# Design review: a minibinder against a Pseudomonas Imm26 family immunity protein

The target was an Imm26 family immunity protein from Pseudomonas.

Target sequence: MKAENTIKAGDYFTVPLSDGRFALCQGIWNGVNSDKKKFKNIFAFCVLSVSNDKLPSDNGSYLEFEYNKKKFKVIFSALEKISSGEWQVVGSGLLEKREFKDFYFNMAGTLYCNGDPVGVLPLDEYQRYITLAVSGYALIDKFLMQY

Starting binder sequence: DNSDYILRIRFRLPASGRRVEMELFRARGIPKEFFREQVRELLKNLGVIKDDRDLDLAEIRKLPNVESAELIRV

Structure prediction before any mutation:
Amino acid sequence: MKAENTIKAGDYFTVPLSDGRFALCQGIWNGVNSDKKKFKNIFAFCVLSVSNDKLPSDNGSYLEFEYNKKKFKVIFSALEKISSGEWQVVGSGLLEKREFKDFYFNMAGTLYCNGDPVGVLPLDEYQRYITLAVSGYALIDKFLMQY
Amino acid sequence: DNSDYILRIRFRLPASGRRVEMELFRARGIPKEFFREQVRELLKNLGVIKDDRDLDLAEIRKLPNVESAELIRV
């Protein structure tokens, strides 16, 4: 039986890493707030720090990761570990002065803003935007382990 | 096995003949229908298909403009 926890844009949460450390993360967008049913079980977040402290510090900037020679700051994930409380919401903050206060992403060539479609992209413009690619939990751990 | 997967698909754009390689990611915790919707939306936006249809990997491989489609464990 799982607890029904939720997350909203700006919330802080912690992710336990496989080596016993913790990441402090901030929610950017929750797909449950989109009219599109396809997004209802996913969300996007950025990472502020990784440390041995159970509540790592907000150092004022989002960490950058690398995968397949591409650099990124935004991770898309299933909501399950938020809902269960394994990824524990620990506070709330503002996105007003953060990089992604208006959250644009490309899914399959359609440009979305905060989960609402705003246009179809020419193929040559796909790389201008963050691509929605939902990562599984093992891959997310691998990203976080970069720090 | 709770691995994530990449669908690597190589195809030619119908209008130009330009070869394109795209990778679409499927995470374990995401329903198969969402992944299939991403594939359909991509191919439709690029003109490879004209209408919505339920495409499995075998059907994707049979599309006239598709040169290959591989499911790769990450």

All structures and effects on binding here were a model's predictions, presumably reasonable but never measured.

## F34L and E41F

The mutant combining F34L and E41F ranked far worse than the starting design, the initial baseline. In the binder's first helix, F34 had nestled among target K38, F39, I42, M107 and L132. Binder E41 had formed a salt bridge with target K38, touched A108 and hydrogen-bonded to T110 and Y112. Phenylalanine could not supply those polar bonds, but the mutant had no reliable placement, and the pair alone could not apportion blame.

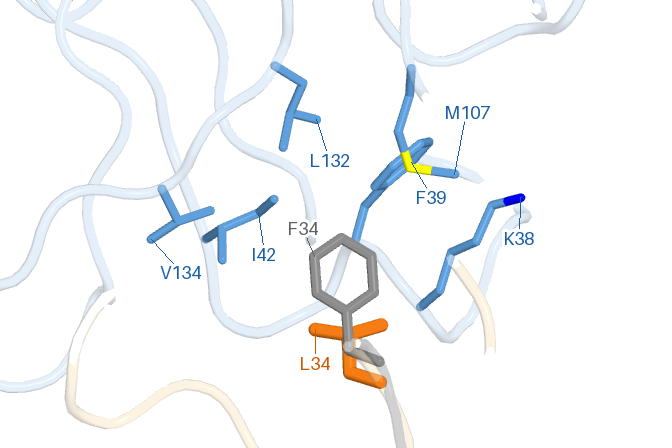
Binder F34L overlaid on the baseline pose near target K38, F39, I42 and M107, with the old side chain gray, the new one orange and target residues blue. Throughout, dashed lines are the polar contacts of just the one model drawn; the discussion ignores those that don't recur across predictions.

## F34Q and E41W

Predicted affinity was far lower with F34Q and E41W. These replacements put a polar amide at a largely hydrophobic patch and a bulky indole where a carboxylate had made polar bonds. Either could have contributed, and the binding geometry was left uncertain.

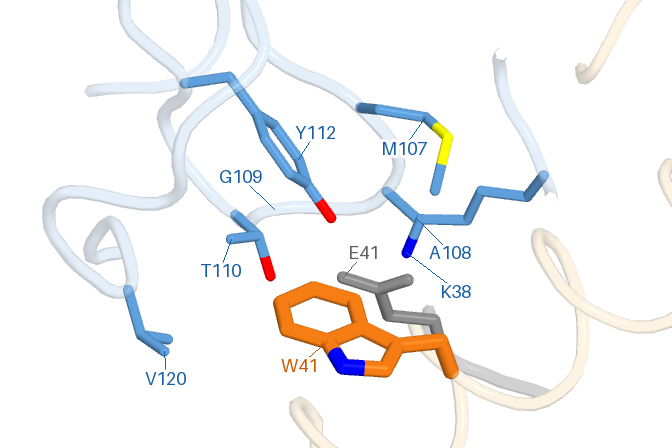
Binder E41W overlaid on the baseline pose beside target K38, A108, T110 and Y112.

## E41W

On its own, E41W was predicted to be strongly deleterious. Even with F34 intact, the binder could not be placed with confidence. The likely cause was the loss of glutamate's bonds to target K38, T110 and Y112, perhaps compounded by tryptophan's bulk.

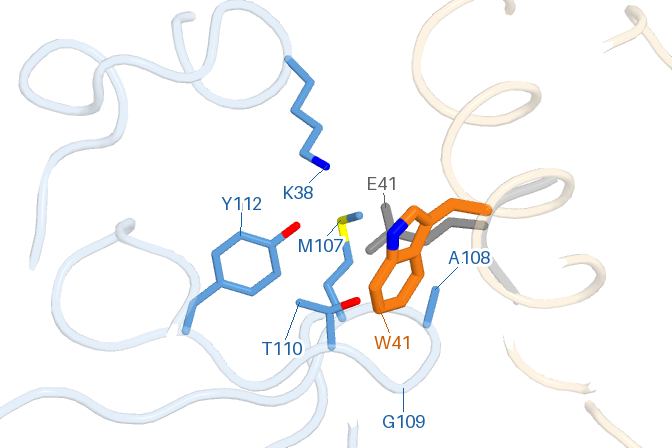
Binder E41W superimposed on the baseline pose among target K38, M107, T110 and Y112.

## L42E

The L42E mutant ranked far worse than the baseline. L42, also in the binder's first helix, had rested against target A108 and Y126, and no dependable pose emerged after its replacement. Burying a carboxylate against a methyl group and an aromatic ring would probably have cost hydration without providing a countercharge.

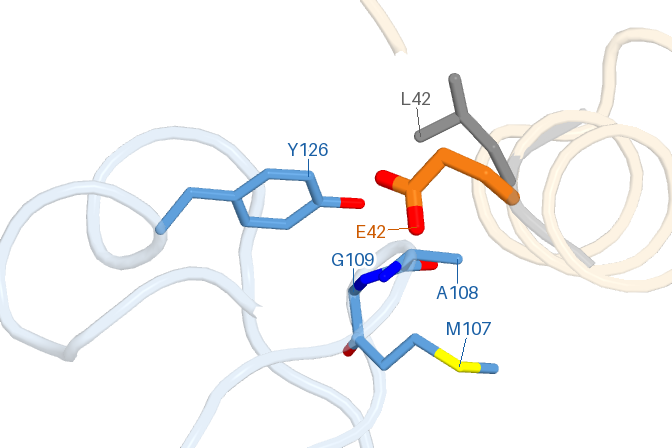
Binder L42E overlaid on the baseline pose near target A108 and Y126.

## E23N and L46F

Together, E23N and L46F gave much lower predicted affinity. E23, on the binder's second strand, had only grazed target N68, whereas L46 in the first helix had leaned on target L123. That made a poorly fitting ring at position 46 the more plausible cause, but the pose was uncertain and neither replacement was isolated.

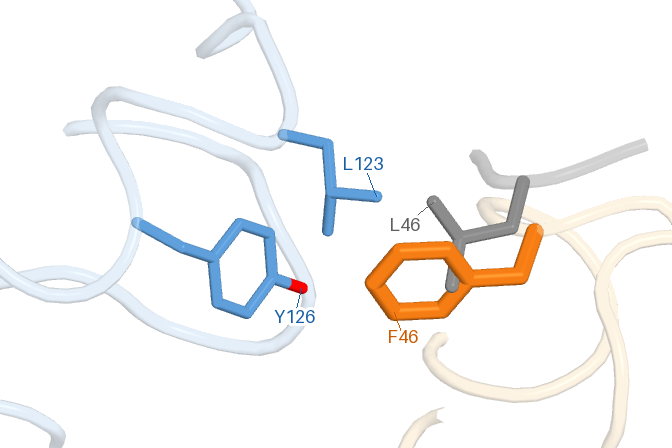
Binder L46F with target L123 and Y126.

## D4M

D4M was predicted to be deleterious. From a loop near the binder's N-terminus, D4 had lain against target G136 and hydrogen-bonded to its backbone. Methionine's side chain, a poor hydrogen-bond partner, presumably gave up that tether, although the modelled complex was too uncertain to confirm this.

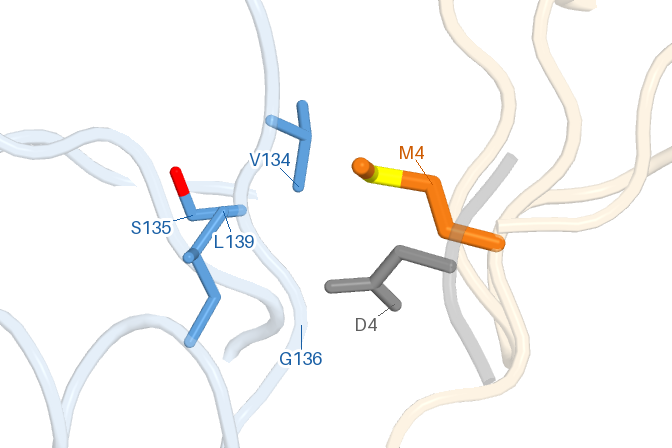
Binder D4M beside target S135, G136 and L139.

## E41F

With E41F alone, the binder ranked far worse. It had no trustworthy pose, and this replacement was enough to reproduce the kind of loss seen with F34L and E41F together. Both aromatics at position 41 thus suggested that hydrophobic bulk could not substitute for polar bonds to target K38, T110 and Y112.

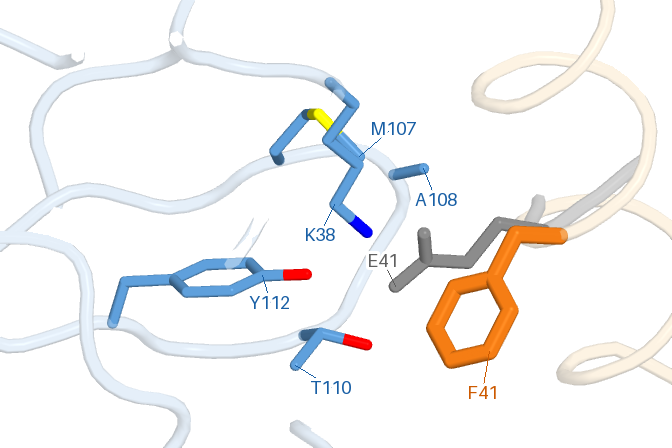
Binder E41F overlaid on the baseline pose near target K38, T110 and Y112.

## F25V

F25V was predicted to be neutral, and the baseline stayed unchanged. On the binder's second strand, F25 had pressed against target A133, while the shorter valine only brushed A133 and V134. Binder I30 also gained a contact with target N41. Either the ring contributed little or that gain offset its loss.

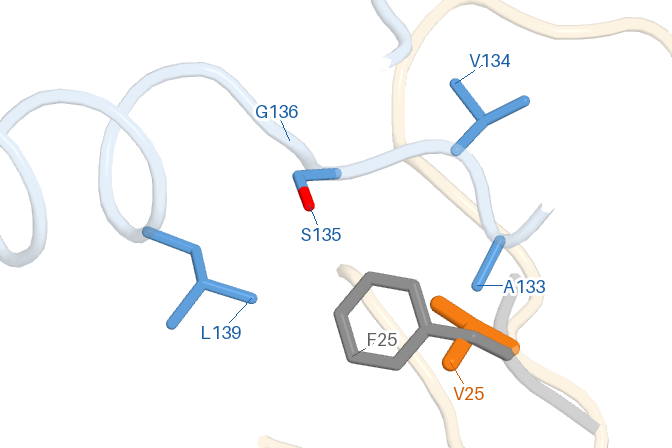
Binder F25V with target A133, V134 and S135.

## L46M

Predicted affinity was lower for the L46M mutant. Leucine's contact with target L123 gave way to an unresolved binding mode. Since methionine kept the position hydrophobic, the result suggested that shape mattered too, with branched leucine fitting better than a flexible, linear chain.

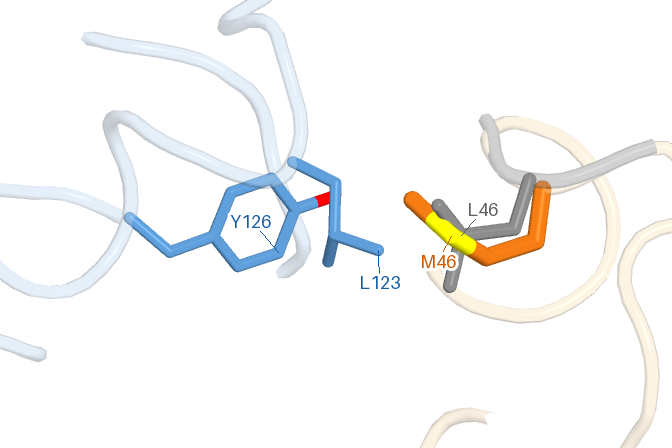
Binder L46M next to target L123 and Y126.

## L24I

The L24I mutant ranked far better and became the baseline. Neither leucine nor isoleucine at this second-strand position made a lasting target contact, and binder I30 lost its contact with target I42, so the contacts did not explain the gain. Beta-branched isoleucine may have favored the strand conformation or improved the binder's internal packing.

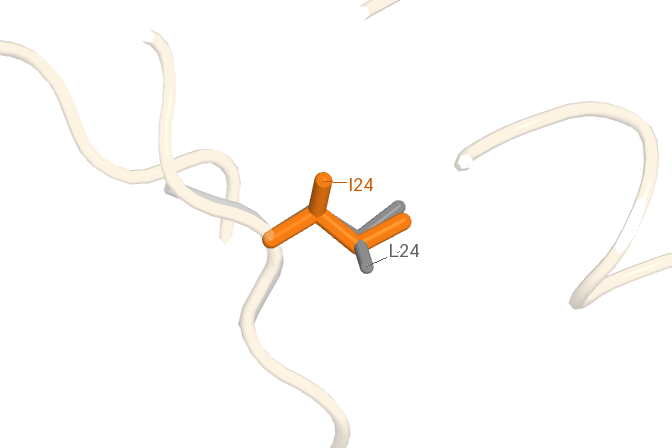
Binder L24I, with no target residue near enough to be drawn.

## F25L and G29D

Adding F25L and G29D was predicted to be beneficial, and both joined L24I in the baseline. Binder F25, which by then touched target Y67 and A133, became a leucine against A133 and S135. In the following loop, G29 had scarcely reached target A78, whereas D29 lay against Y137 and hydrogen-bonded to its backbone. Binder L42 also regained contact with target Y126. The new hydrogen bond was an appealing explanation, but neither replacement could be credited separately.

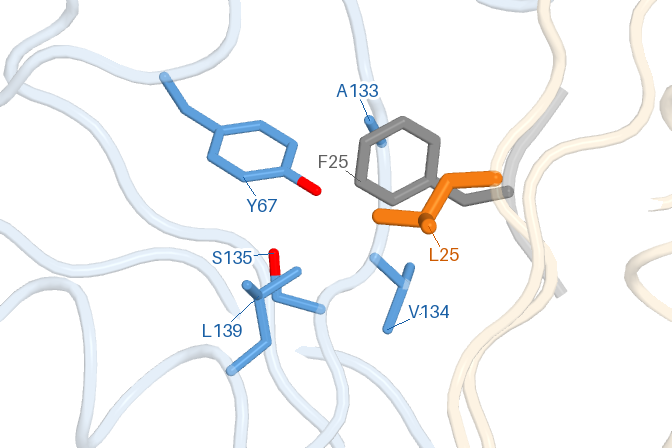
Binder F25L among target Y67, A133, S135 and L139.

## F34K and E41P

The combination of F34K and E41P had far lower predicted affinity than the baseline. No credible pose remained. Lysine brought a charge to where binder F34 had met target K38, F39, I42, M107, L132 and V134. Proline removed E41's bonds to target K38, T110 and Y112 and may also have distorted the helix. Their separate effects were unknown.

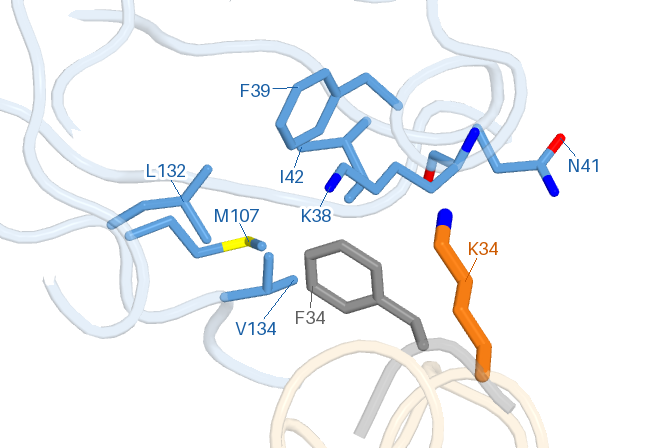
Binder F34K overlaid on the baseline pose near target K38, F39, I42, M107 and L132.

## R28P

R28P gave higher predicted affinity and was carried into the baseline. In the binder's loop, R28 had skimmed target G136 and Y137, and proline skimmed only G136, while neighboring binder A27 gained contact with target S135. With so little direct contact, proline plausibly helped by restricting the loop to a shape that suited the target.

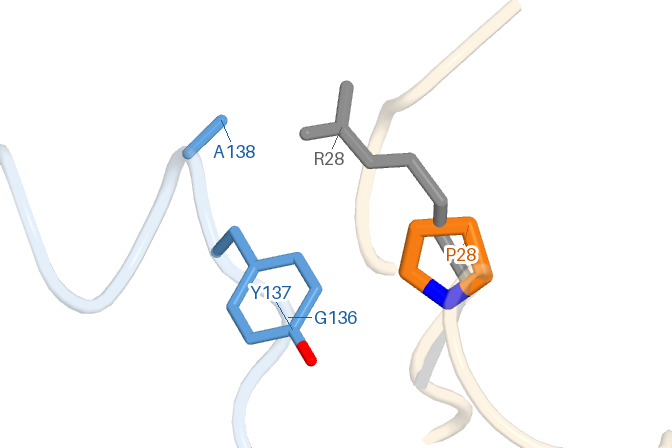
Binder R28P beside target G136, Y137 and A138.

## L42E and L46N

Pairing L42E with L46N was predicted to be strongly deleterious. The two helix leucines had covered target A108 and L123, respectively, and the mutant could not be positioned reliably. Polar groups probably suited these nonpolar contacts poorly. L42E alone had already caused a large drop, so the contribution of L46N remained unclear.

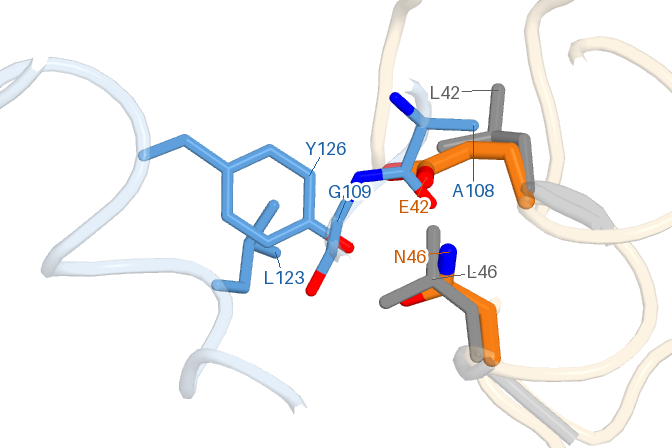
Binder L42E and L46N overlaid on the baseline pose near target A108, L123 and Y126.

## F34L

By itself, F34L ranked about level with the baseline and was not kept. Leucine retained contact with target K38, F39 and I42 but not M107, L132 or V134. Elsewhere, binder P28 settled against target G136, P31 met I42, and Q38 hydrogen-bonded to the L132 backbone. Binder D29 lost its bond to target Y137, and I30 its contacts with I42 and A78. These shifts may have balanced out, and they pointed to E41F as the main liability in the earlier pair.

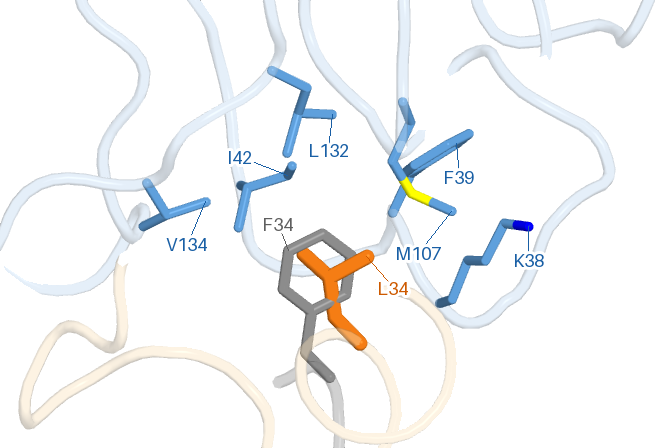
Binder F34L among target K38, F39, I42, M107, L132 and V134.

## N45D

Predicted affinity was far lower after N45D. In the binder's first helix, N45 had hydrogen-bonded to target T110 and the A108 backbone while touching V120. The mutant adopted a different pose, with D45 forming salt bridges to target K36 and K38 and lying against K38. Aspartate lacked the amide's hydrogen-bond donor, which probably undermined the original arrangement, and the new charge pairs apparently did not compensate.

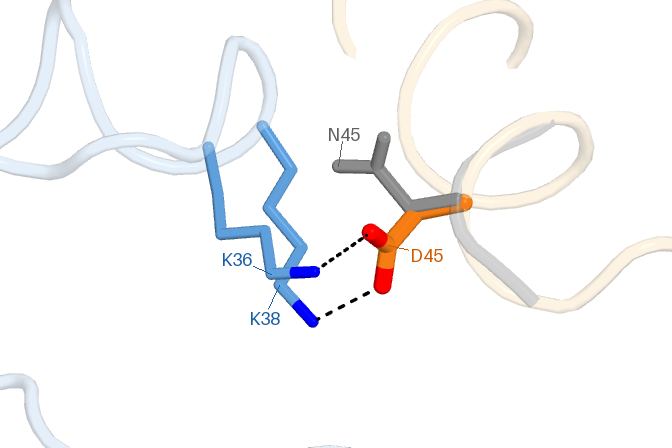
Binder N45D with target K36 and K38, the baseline binder overlaid on the mutant's pose.

## R18E

The charge reversal R18E was predicted to be neutral and was not adopted. R18, on the binder's second strand, had formed a salt bridge with target D124, whereas glutamate found no consistent partner. That bridge seemingly added little, perhaps because water competed for both charges.

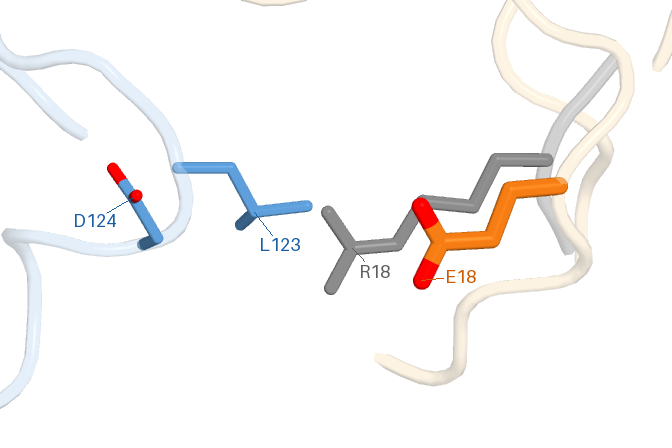
Binder R18E near target L123 and D124.

## A27Q

The A27Q mutant ranked worse than the baseline. Glutamine at this loop position touched target V134 and S135 just as alanine had, but binder I30 lost contact with V134. The longer side chain may have kept the loop from seating closely.

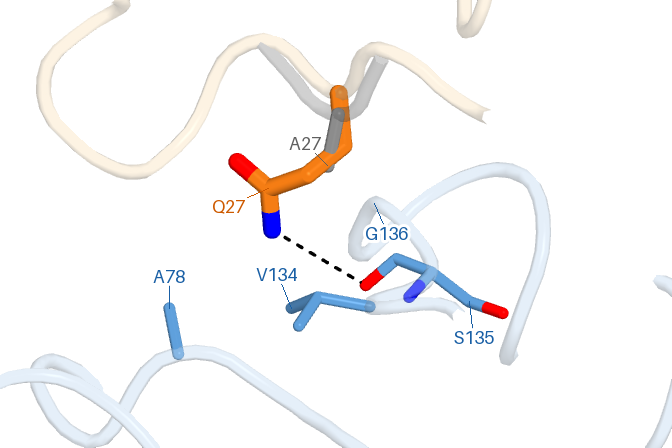
Binder A27Q beside target A78, V134 and S135.

## I6L

I6L left predicted affinity essentially unchanged, and the baseline was retained. On the binder's first strand, both isoleucine and leucine made only glancing contact with target N68, consistent with a peripheral position that tolerated a conservative replacement.

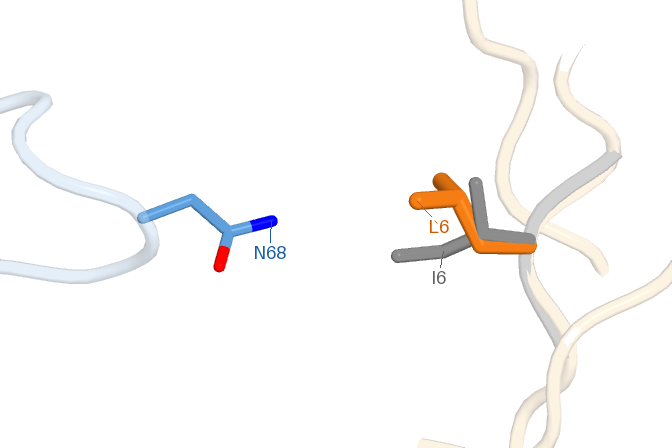
Binder I6L with target N68.

## The final design

The best design carried L24I, F25L, R28P and G29D. It ranked far better than the start, and its interface was predicted with confidence.

Final binder sequence: DNSDYILRIRFRLPASGRRVEMEILRAPDIPKEFFREQVRELLKNLGVIKDDRDLDLAEIRKLPNVESAELIRV

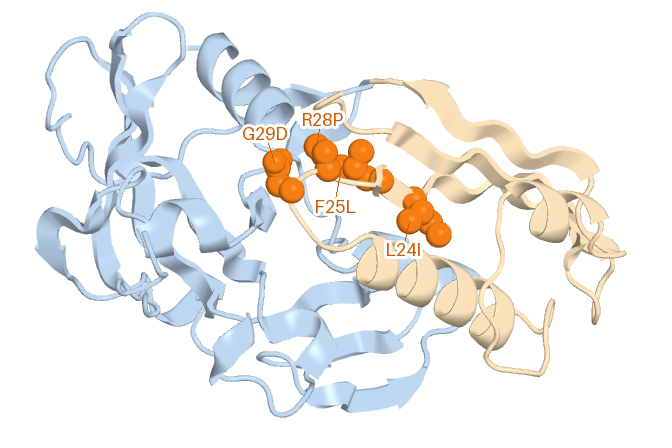
The whole final complex, with the target pale blue, the binder pale orange and the side chains of L24I, F25L, R28P and G29D as orange spheres.

## What the predictions favored

The predictions favored a binder helix combining specific polar bonds with hydrophobic packing. They preferred glutamate at 41 and asparagine at 45, both meeting target A108 and T110, and leucines at 42 and 46 against target A108 and L123. Position 34 accepted phenylalanine or leucine against target K38, F39 and I42; polar residues there were tried only alongside replacements of E41. Aromatics at 41, glutamate at 42 and aspartate at 45 were the clearest things to avoid, followed by methionine at 46.

Along target V134 to Y137, the predictions favored binder aspartate at 4 over methionine, small alanine at 27 over glutamine, and proline at 28. Aspartate at 29, which like D4 bonded to the target's backbone, was favored together with leucine at 25. The binder's ring at 25 and salt bridge at 18 appeared dispensable. The largest predicted gain came from isoleucine at 24, which had no steady hold on the target, suggesting that this surface also rewarded a well-supported strand behind the contacting side chains.